Researcher: The target is a DUF3888 domain-containing protein from Bacillus: MSTHGKEQLFTSERIEKIKRNIQEDYYDVTLRVLGYEGPINPPYTQIRITFRIPAGDFKNKNKVISYEAKNITSEEFKKLSEFTN

The starting nanobody, numbered sequentially, is: QVQLVESGGGLVQAGGSLRLSCAASGSISSALMVGWYRQAPGKQRELVATIFSLGIIEYADSVKGRFTISRDNAKNTVYLQMNSLKPEDTAVYYCRHLRIRLLQLYDYWGQGTQVTVSS

Structure prediction before any mutation:
Amino acid sequence: MSTHGKEQLFTSERIEKIKRNIQEDYYDVTLRVLGYEGPINPPYTQIRITFRIPAGDFKNKNKVISYEAKNITSEEFKKLSEFTN
Amino acid sequence: QVQLVESGGGLVQAGGSLRLSCAASGSISSALMVGWYRQAPGKQRELVATIFSLGIIEYADSVKGRFTISRDNAKNTVYLQMNSLKPEDTAVYYCRHLRIRLLQLYDYWGQGTQVTVSS
């Protein structure tokens, strides 16, 4: 069990919201993700990220349109990770 | 690294049925989105059907009631059951997977399978 968690890792991805824009032909998908350092060491974060995903022409790339993060406690992290799936 | 291989396309008469399969190579634990797109000659690639994680499903209006998307997680395979086929369904059908890892999107496309519906 390593105590040298220096890499930023993510888990517990959940879709919180899907919005379809028919006129511009894309989806906005909002995920809630938990961040930690391996092996599951603090600091813990809760991240909401919204991707814009083109539904039509694949020449357009997926892109991030918003990103929000906040630090959370180990107790909050454990609770939120149990909620996944 | 995921490779997607479509199969099940072919020539069919109007009113007929086909079932497309999209087998993924390697391990796929969960995808953000899996789906089917199609491209007819001279047209843009368009959505046919998608399954988002948690089972949310969307169909293009032109295929609702005729096409059914499903997945078999044990086989890492996505299916498209196409019934009551029409000549306007003629296209190359592509499988698409989207995954997120480490806050990055990985967008995978198959090579496509031809579906031809004769009138």

Modeller: Every structure and every effect on binding here is computed, not measured.

Researcher: The binder's D107, in CDR3, grazes target N62. What does D107P do?

Modeller: Predicted affinity is lower, and the variant has no reliable pose. Proline may distort the backbone at the base of the loop.

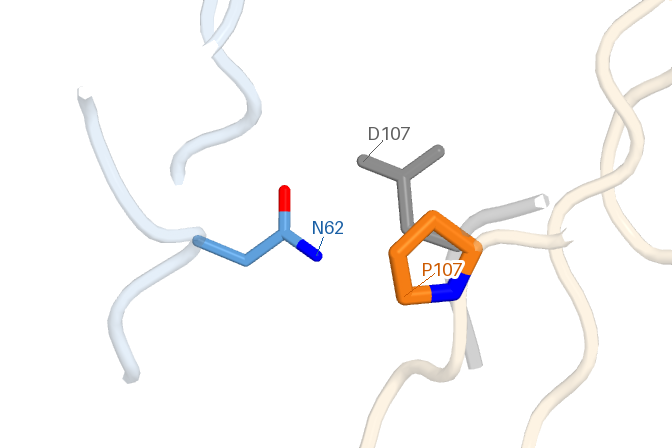
D107P beside target N62, with the old side chain gray, the new one orange and target residues blue. These views use one predicted model apiece and draw its polar contacts as dashes; the text follows the consensus of the predictions, so the two can differ.

Researcher: What about V34L, S53K and L102G? V34 in CDR1 has no steady contact, S53 in CDR2 brushes target I15, and L102 in CDR3 rests on target F10.

Modeller: This is a better predicted binder and becomes the template. K53 lies against target I15 and N85, hydrogen-bonding to the latter's backbone. L34 still lacks a steady contact and G102 touches only lightly, while binder L103 gains target I49. Lysine's reach and glycine's flexibility may both help, but their shares cannot be separated.

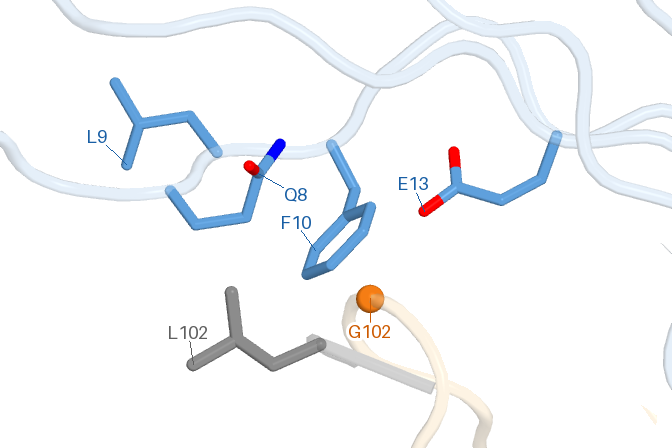
L102G with target Q8, L9, F10 and E13.

Researcher: In CDR3, L103 sits among target F10, V33, I47 and I49, and D107 now hydrogen-bonds to target N62. How do L103W and D107Q fare?

Modeller: They are computed to be strongly unfavorable, with no dependable pose. Tryptophan may be too bulky for that hydrophobic patch, though the lost charge could also matter.

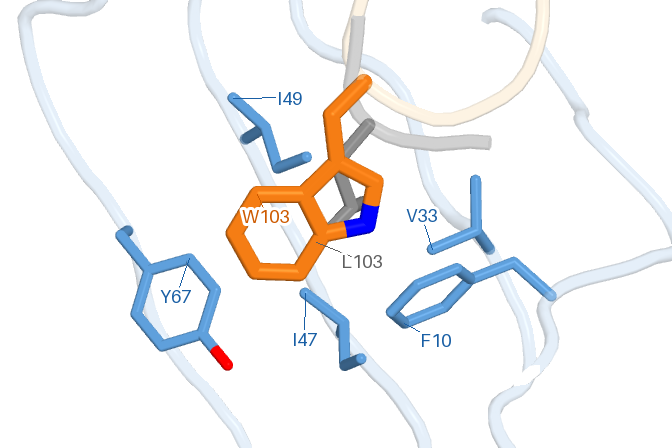
L103W with target F10, V33, I47, I49 and Y67.

Researcher: And L98P, where the CDR3 leucine touches target I53?

Modeller: It is a poorer predicted binder. Proline makes no steady contact, the K53 bond to target N85 goes, and binder L103 leaves target V33. Losing hydrophobic contact while constraining the backbone probably shifts the fit.

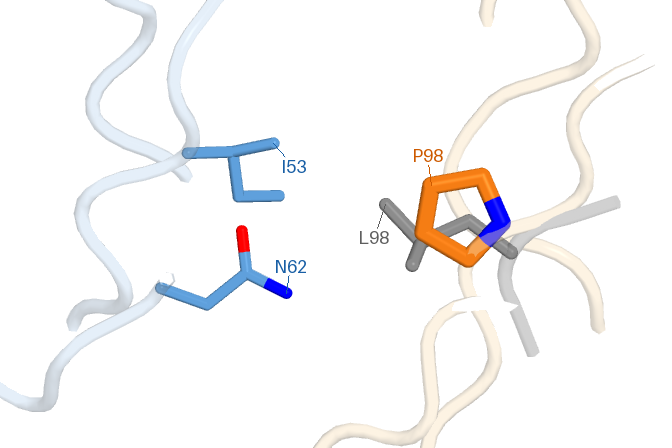
L98P with target I53 and N62.

Researcher: F52 in CDR2 leans on target I18 and Y27. What happens with F52L?

Modeller: Predicted affinity is higher, making this the template. Leucine keeps both contacts, and nearby binder L54 gains target K17 and I18. The smaller side chain seems to let CDR2 settle more closely.

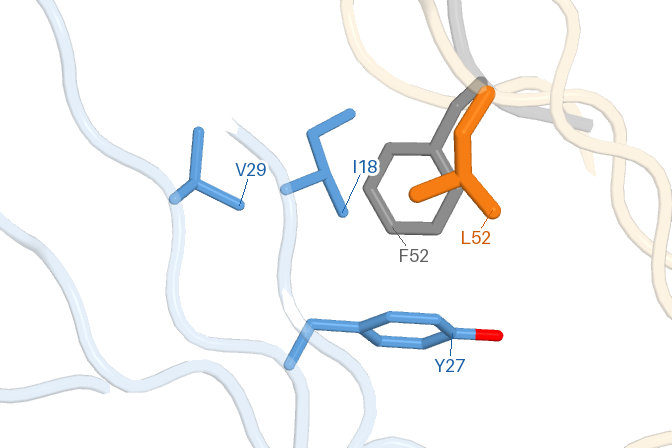
F52L with target I18, Y27 and V29.

Researcher: What of L98I with D107E? L98 touches target I53, and D107 currently has no steady partner.

Modeller: The pair is computed to be favorable and joins the template. I98 retains target I53, E107 hydrogen-bonds to target N62, and binder R96 gains a bond to the backbone of target P54. Glutamate's extra methylene plausibly helps it reach, although neither substitution is isolated.

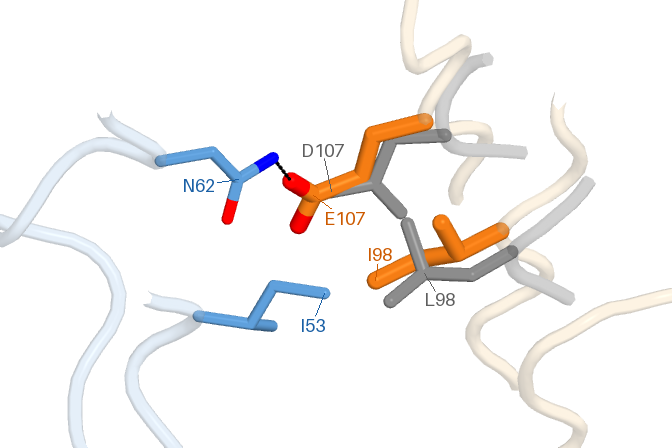
L98I and D107E with target I53 and N62.

Researcher: Take R96D and L103F, both in CDR3. R96 has that backbone bond, and L103 contacts target F10, V33 and I47.

Modeller: Predicted affinity is far lower, and the binder cannot be placed reliably. Aspartate cannot donate a hydrogen bond to a backbone carbonyl, and phenylalanine may fit the patch poorly. Either could be responsible.

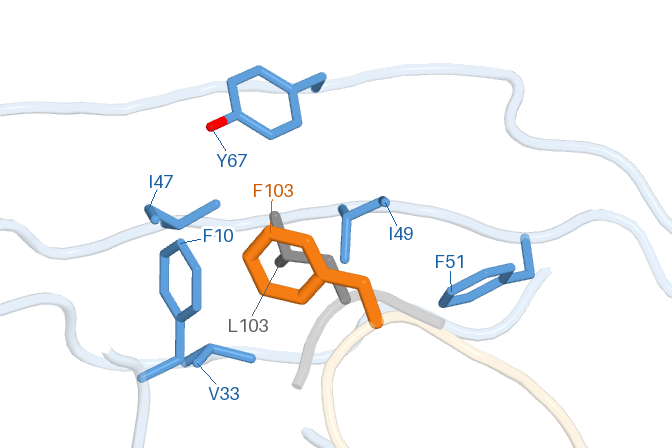
L103F with target F10, V33, I47, I49, F51 and Y67.

Researcher: I98 rests on target I53, and the backbone of G102 now hydrogen-bonds to target E13. What do I98L and G102R give?

Modeller: A much poorer predicted binder. L98 keeps its contact, but R102 only skims target Q8 and E13. Binder I100 gains target F51, yet the bonds to target N85 and N62 disappear. Despite its complementary charge, arginine may disturb a turn that suits glycine, and the return to leucine may contribute.

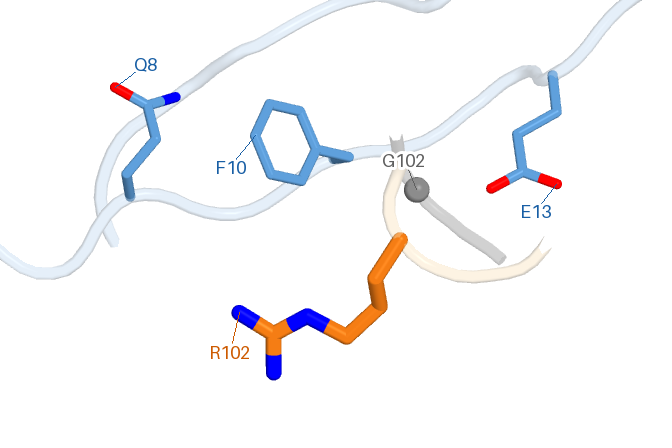
G102R with target Q8, F10 and E13.

Researcher: How about L32I, L52F and E107S? L32 in CDR1 touches target I15 and V29, L52 touches target I18 and Y27, and E107 bonds to target N62.

Modeller: Together they are computed to be highly unfavorable. I32 shifts to target L31, and S107 loses the bond, probably being too short. F52 adds target I15, while binder L54 trades target I15 and K17 for N85, and binder K53 loses its bond. The ring may crowd CDR2, consistent with the earlier preference for leucine.

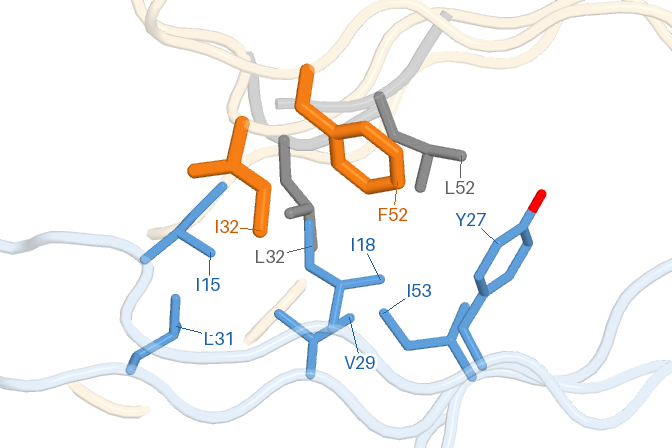
L52F and L32I with target I15, I18, Y27, V29, L31 and I53.

Researcher: I100 in CDR3 lies on target L31. What does I100V do?

Modeller: Predicted affinity is about the same, so the template stays. Valine keeps target L31 and adds target E13, while binder L103 loses target I47. A slightly smaller branched side chain appears sufficient.

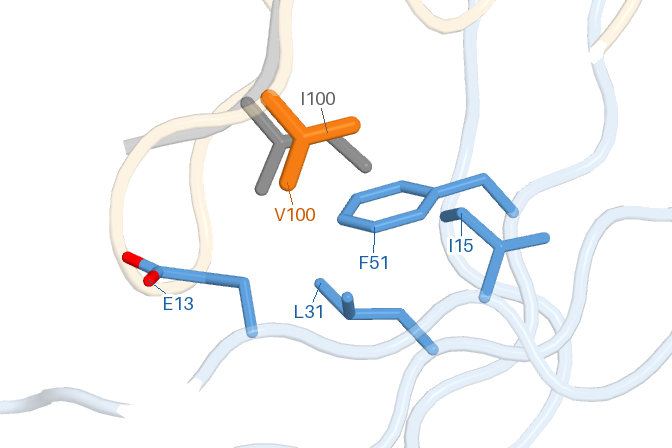
I100V with target E13, I15, L31 and F51.

Researcher: And R96H with L103R? The old residues bond to target P54 and nestle against target F10, V33 and I47, respectively.

Modeller: That variant is a far poorer predicted binder, without a trustworthy pose. Burying charge in a hydrophobic patch is probably costly, and histidine may not reach the backbone.

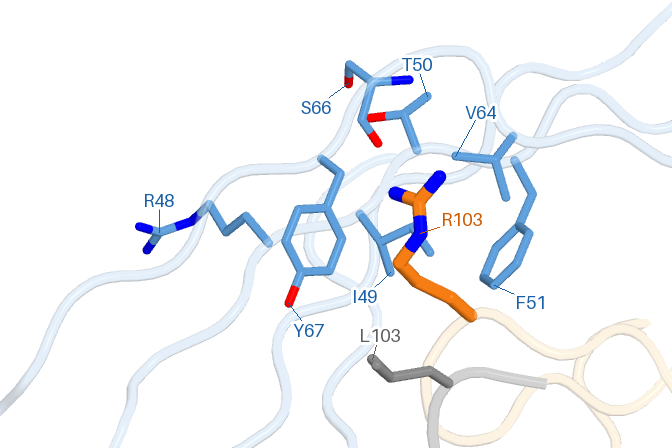
L103R laid onto the template's pose, with target R48, I49, T50, F51, V64, S66 and Y67.

Researcher: L52 meets target I18 and Y27, while L105 in CDR3 meets target F51, I53 and N62. What follows from L52G and L105Q?

Modeller: Predicted affinity is much lower, and no convincing pose emerges. Removing one leucine side chain and making another polar likely weakens two hydrophobic contacts at once.

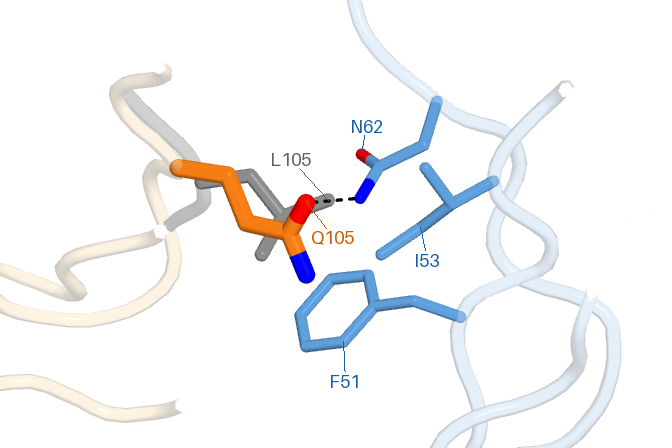
L105Q with target F51, I53 and N62.

Researcher: Suppose that same L105 changes through L105G, alongside L54Q in CDR2, where leucine covers target I15, K17 and I18.

Modeller: This is computed to be very unfavorable. Q54 touches target I15 and I18, bonding to the former's backbone, but G105 only grazes target F51. The bonds to target N85 and N62 vanish. New contacts from binder I100 and L103 to target F51 and I49 apparently cannot compensate.

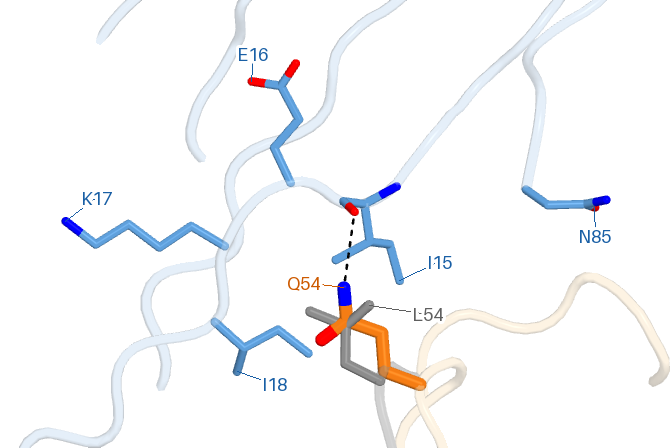
L54Q with target I15, E16, K17, I18 and N85.

Researcher: What about I100V with R101L? I100 contacts target L31, and its neighbor R101 brushes target E13.

Modeller: Predicted affinity is essentially unchanged, and the template is retained. V100 touches target E13 and L31, and L101 has the same glancing contact as arginine, suggesting that this charge matters little.

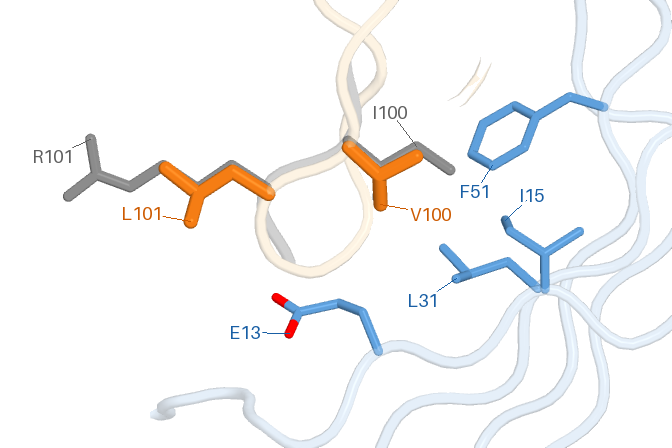
I100V and R101L with target E13, I15, L31 and F51.

Researcher: Consider L52M, R96Q and I100V. L52 contacts target I18 and Y27, R96 bonds to target P54, and I100 touches target L31.

Modeller: The result is a much poorer predicted binder. M52 loses target Y27, which binder T50 and E58 pick up, and Q96 has no steady contact. Binder K53 and L54 also lose interactions. Since I100V alone is neutral, the cost probably lies with the other substitutions.

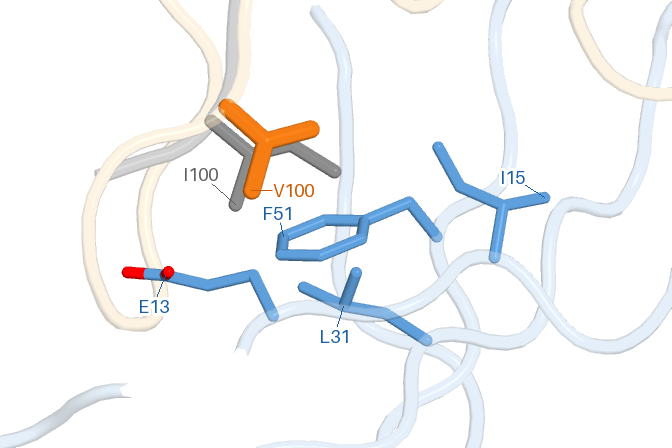
I100V with target E13, I15, L31 and F51.

Researcher: G102 bonds to target E13, and L105 sits against target F51, I53 and N62. How do G102D and L105F compare?

Modeller: Predicted affinity is far lower. D102 keeps the backbone bond and touches target F10, but puts a negative charge near target E13. F105 loses target F51, and the bonds to target N85 and N62 go. Repulsion and an ill-fitting ring are both plausible causes.

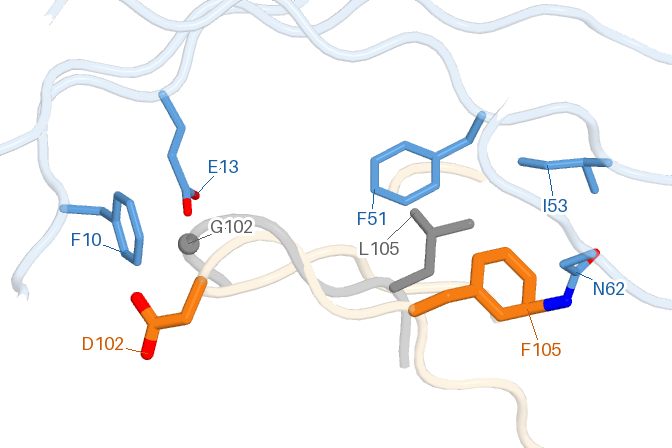
L105F and G102D with target F10, E13, F51, I53 and N62.

Researcher: And I56V with R96G? I56 in CDR2 touches target I18, and R96 bonds to target P54.

Modeller: They are computed to be strongly unfavorable. Neither new residue holds a steady contact, and binder Y37 and K53 lose their backbone bonds to target A55 and N85. Shortening both side chains may loosen the wider interface.

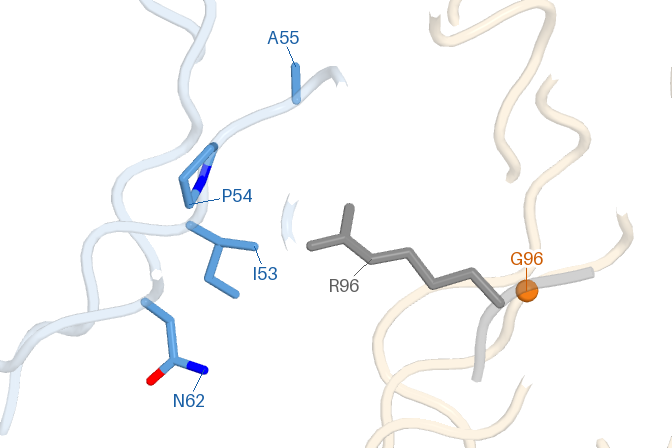
R96G with target I53, P54, A55 and N62.

Researcher: K53 touches target I15 and bonds to target N85, while G102 bonds to target E13. What do the reversions K53S and G102L do?

Modeller: Predicted affinity is lower. S53 keeps target I15, but both hydrogen bonds go, and binder L52 leaves target I18. L102 only brushes target F10 and E13. Because binder L34 remains, this suggests that lysine, glycine or both contribute in their own right.

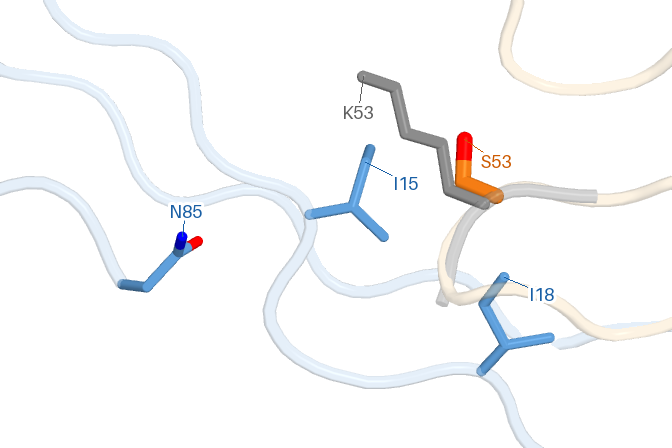
K53S with target I15, I18 and N85.

Researcher: Which design is best overall?

Modeller: The template carrying V34L, F52L, S53K, L98I, L102G and D107E is a far better predicted binder than the start, with a confidently modelled interface: QVQLVESGGGLVQAGGSLRLSCAASGSISSALMLGWYRQAPGKQRELVATILKLGIIEYADSVKGRFTISRDNAKNTVYLQMNSLKPEDTAVYYCRHIRIRGLQLYEYWGQGTQVTVSS

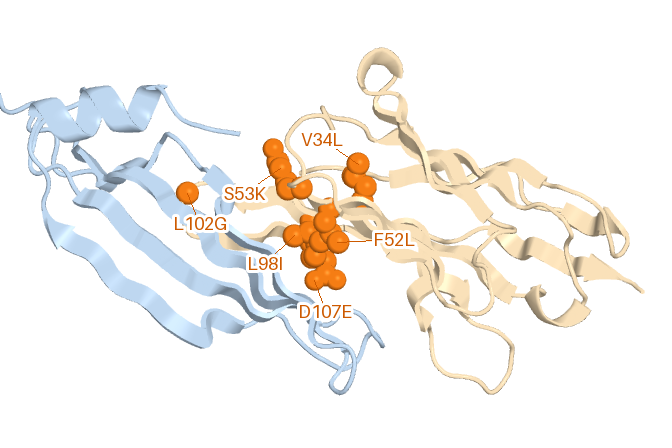
The final complex, with the target pale blue, the binder pale orange and side chains that differ from the start as orange spheres.

Researcher: What does this target want from a binder?

Modeller: The predictions favor medium-sized aliphatic side chains against its hydrophobic strands. In CDR3, that means L103 on target F10, V33 and I47, L105 on target F51 and I53, I98 on target I53, and isoleucine or valine at 100 on target L31. Binder L32, L52, L54 and I56 cover the patch formed by target I15, I18, Y27 and V29, while framework R45 and W109 meet target F58.

Around these, they favor polar side chains long enough to reach the target's loops: K53 and R96 to the backbones of target N85 and P54, and E107 to target N62. Binder E58 adds a salt bridge to target R20. Glycine appears to suit 102, while 101 tolerates leucine.

They disfavor proline at 98 or 107, and prefer leucine to phenylalanine at 52. Variants that replace R96 or L105, or put aromatic or charged residues at 103, are all much poorer predicted binders, though each of those warnings rests on combined substitutions.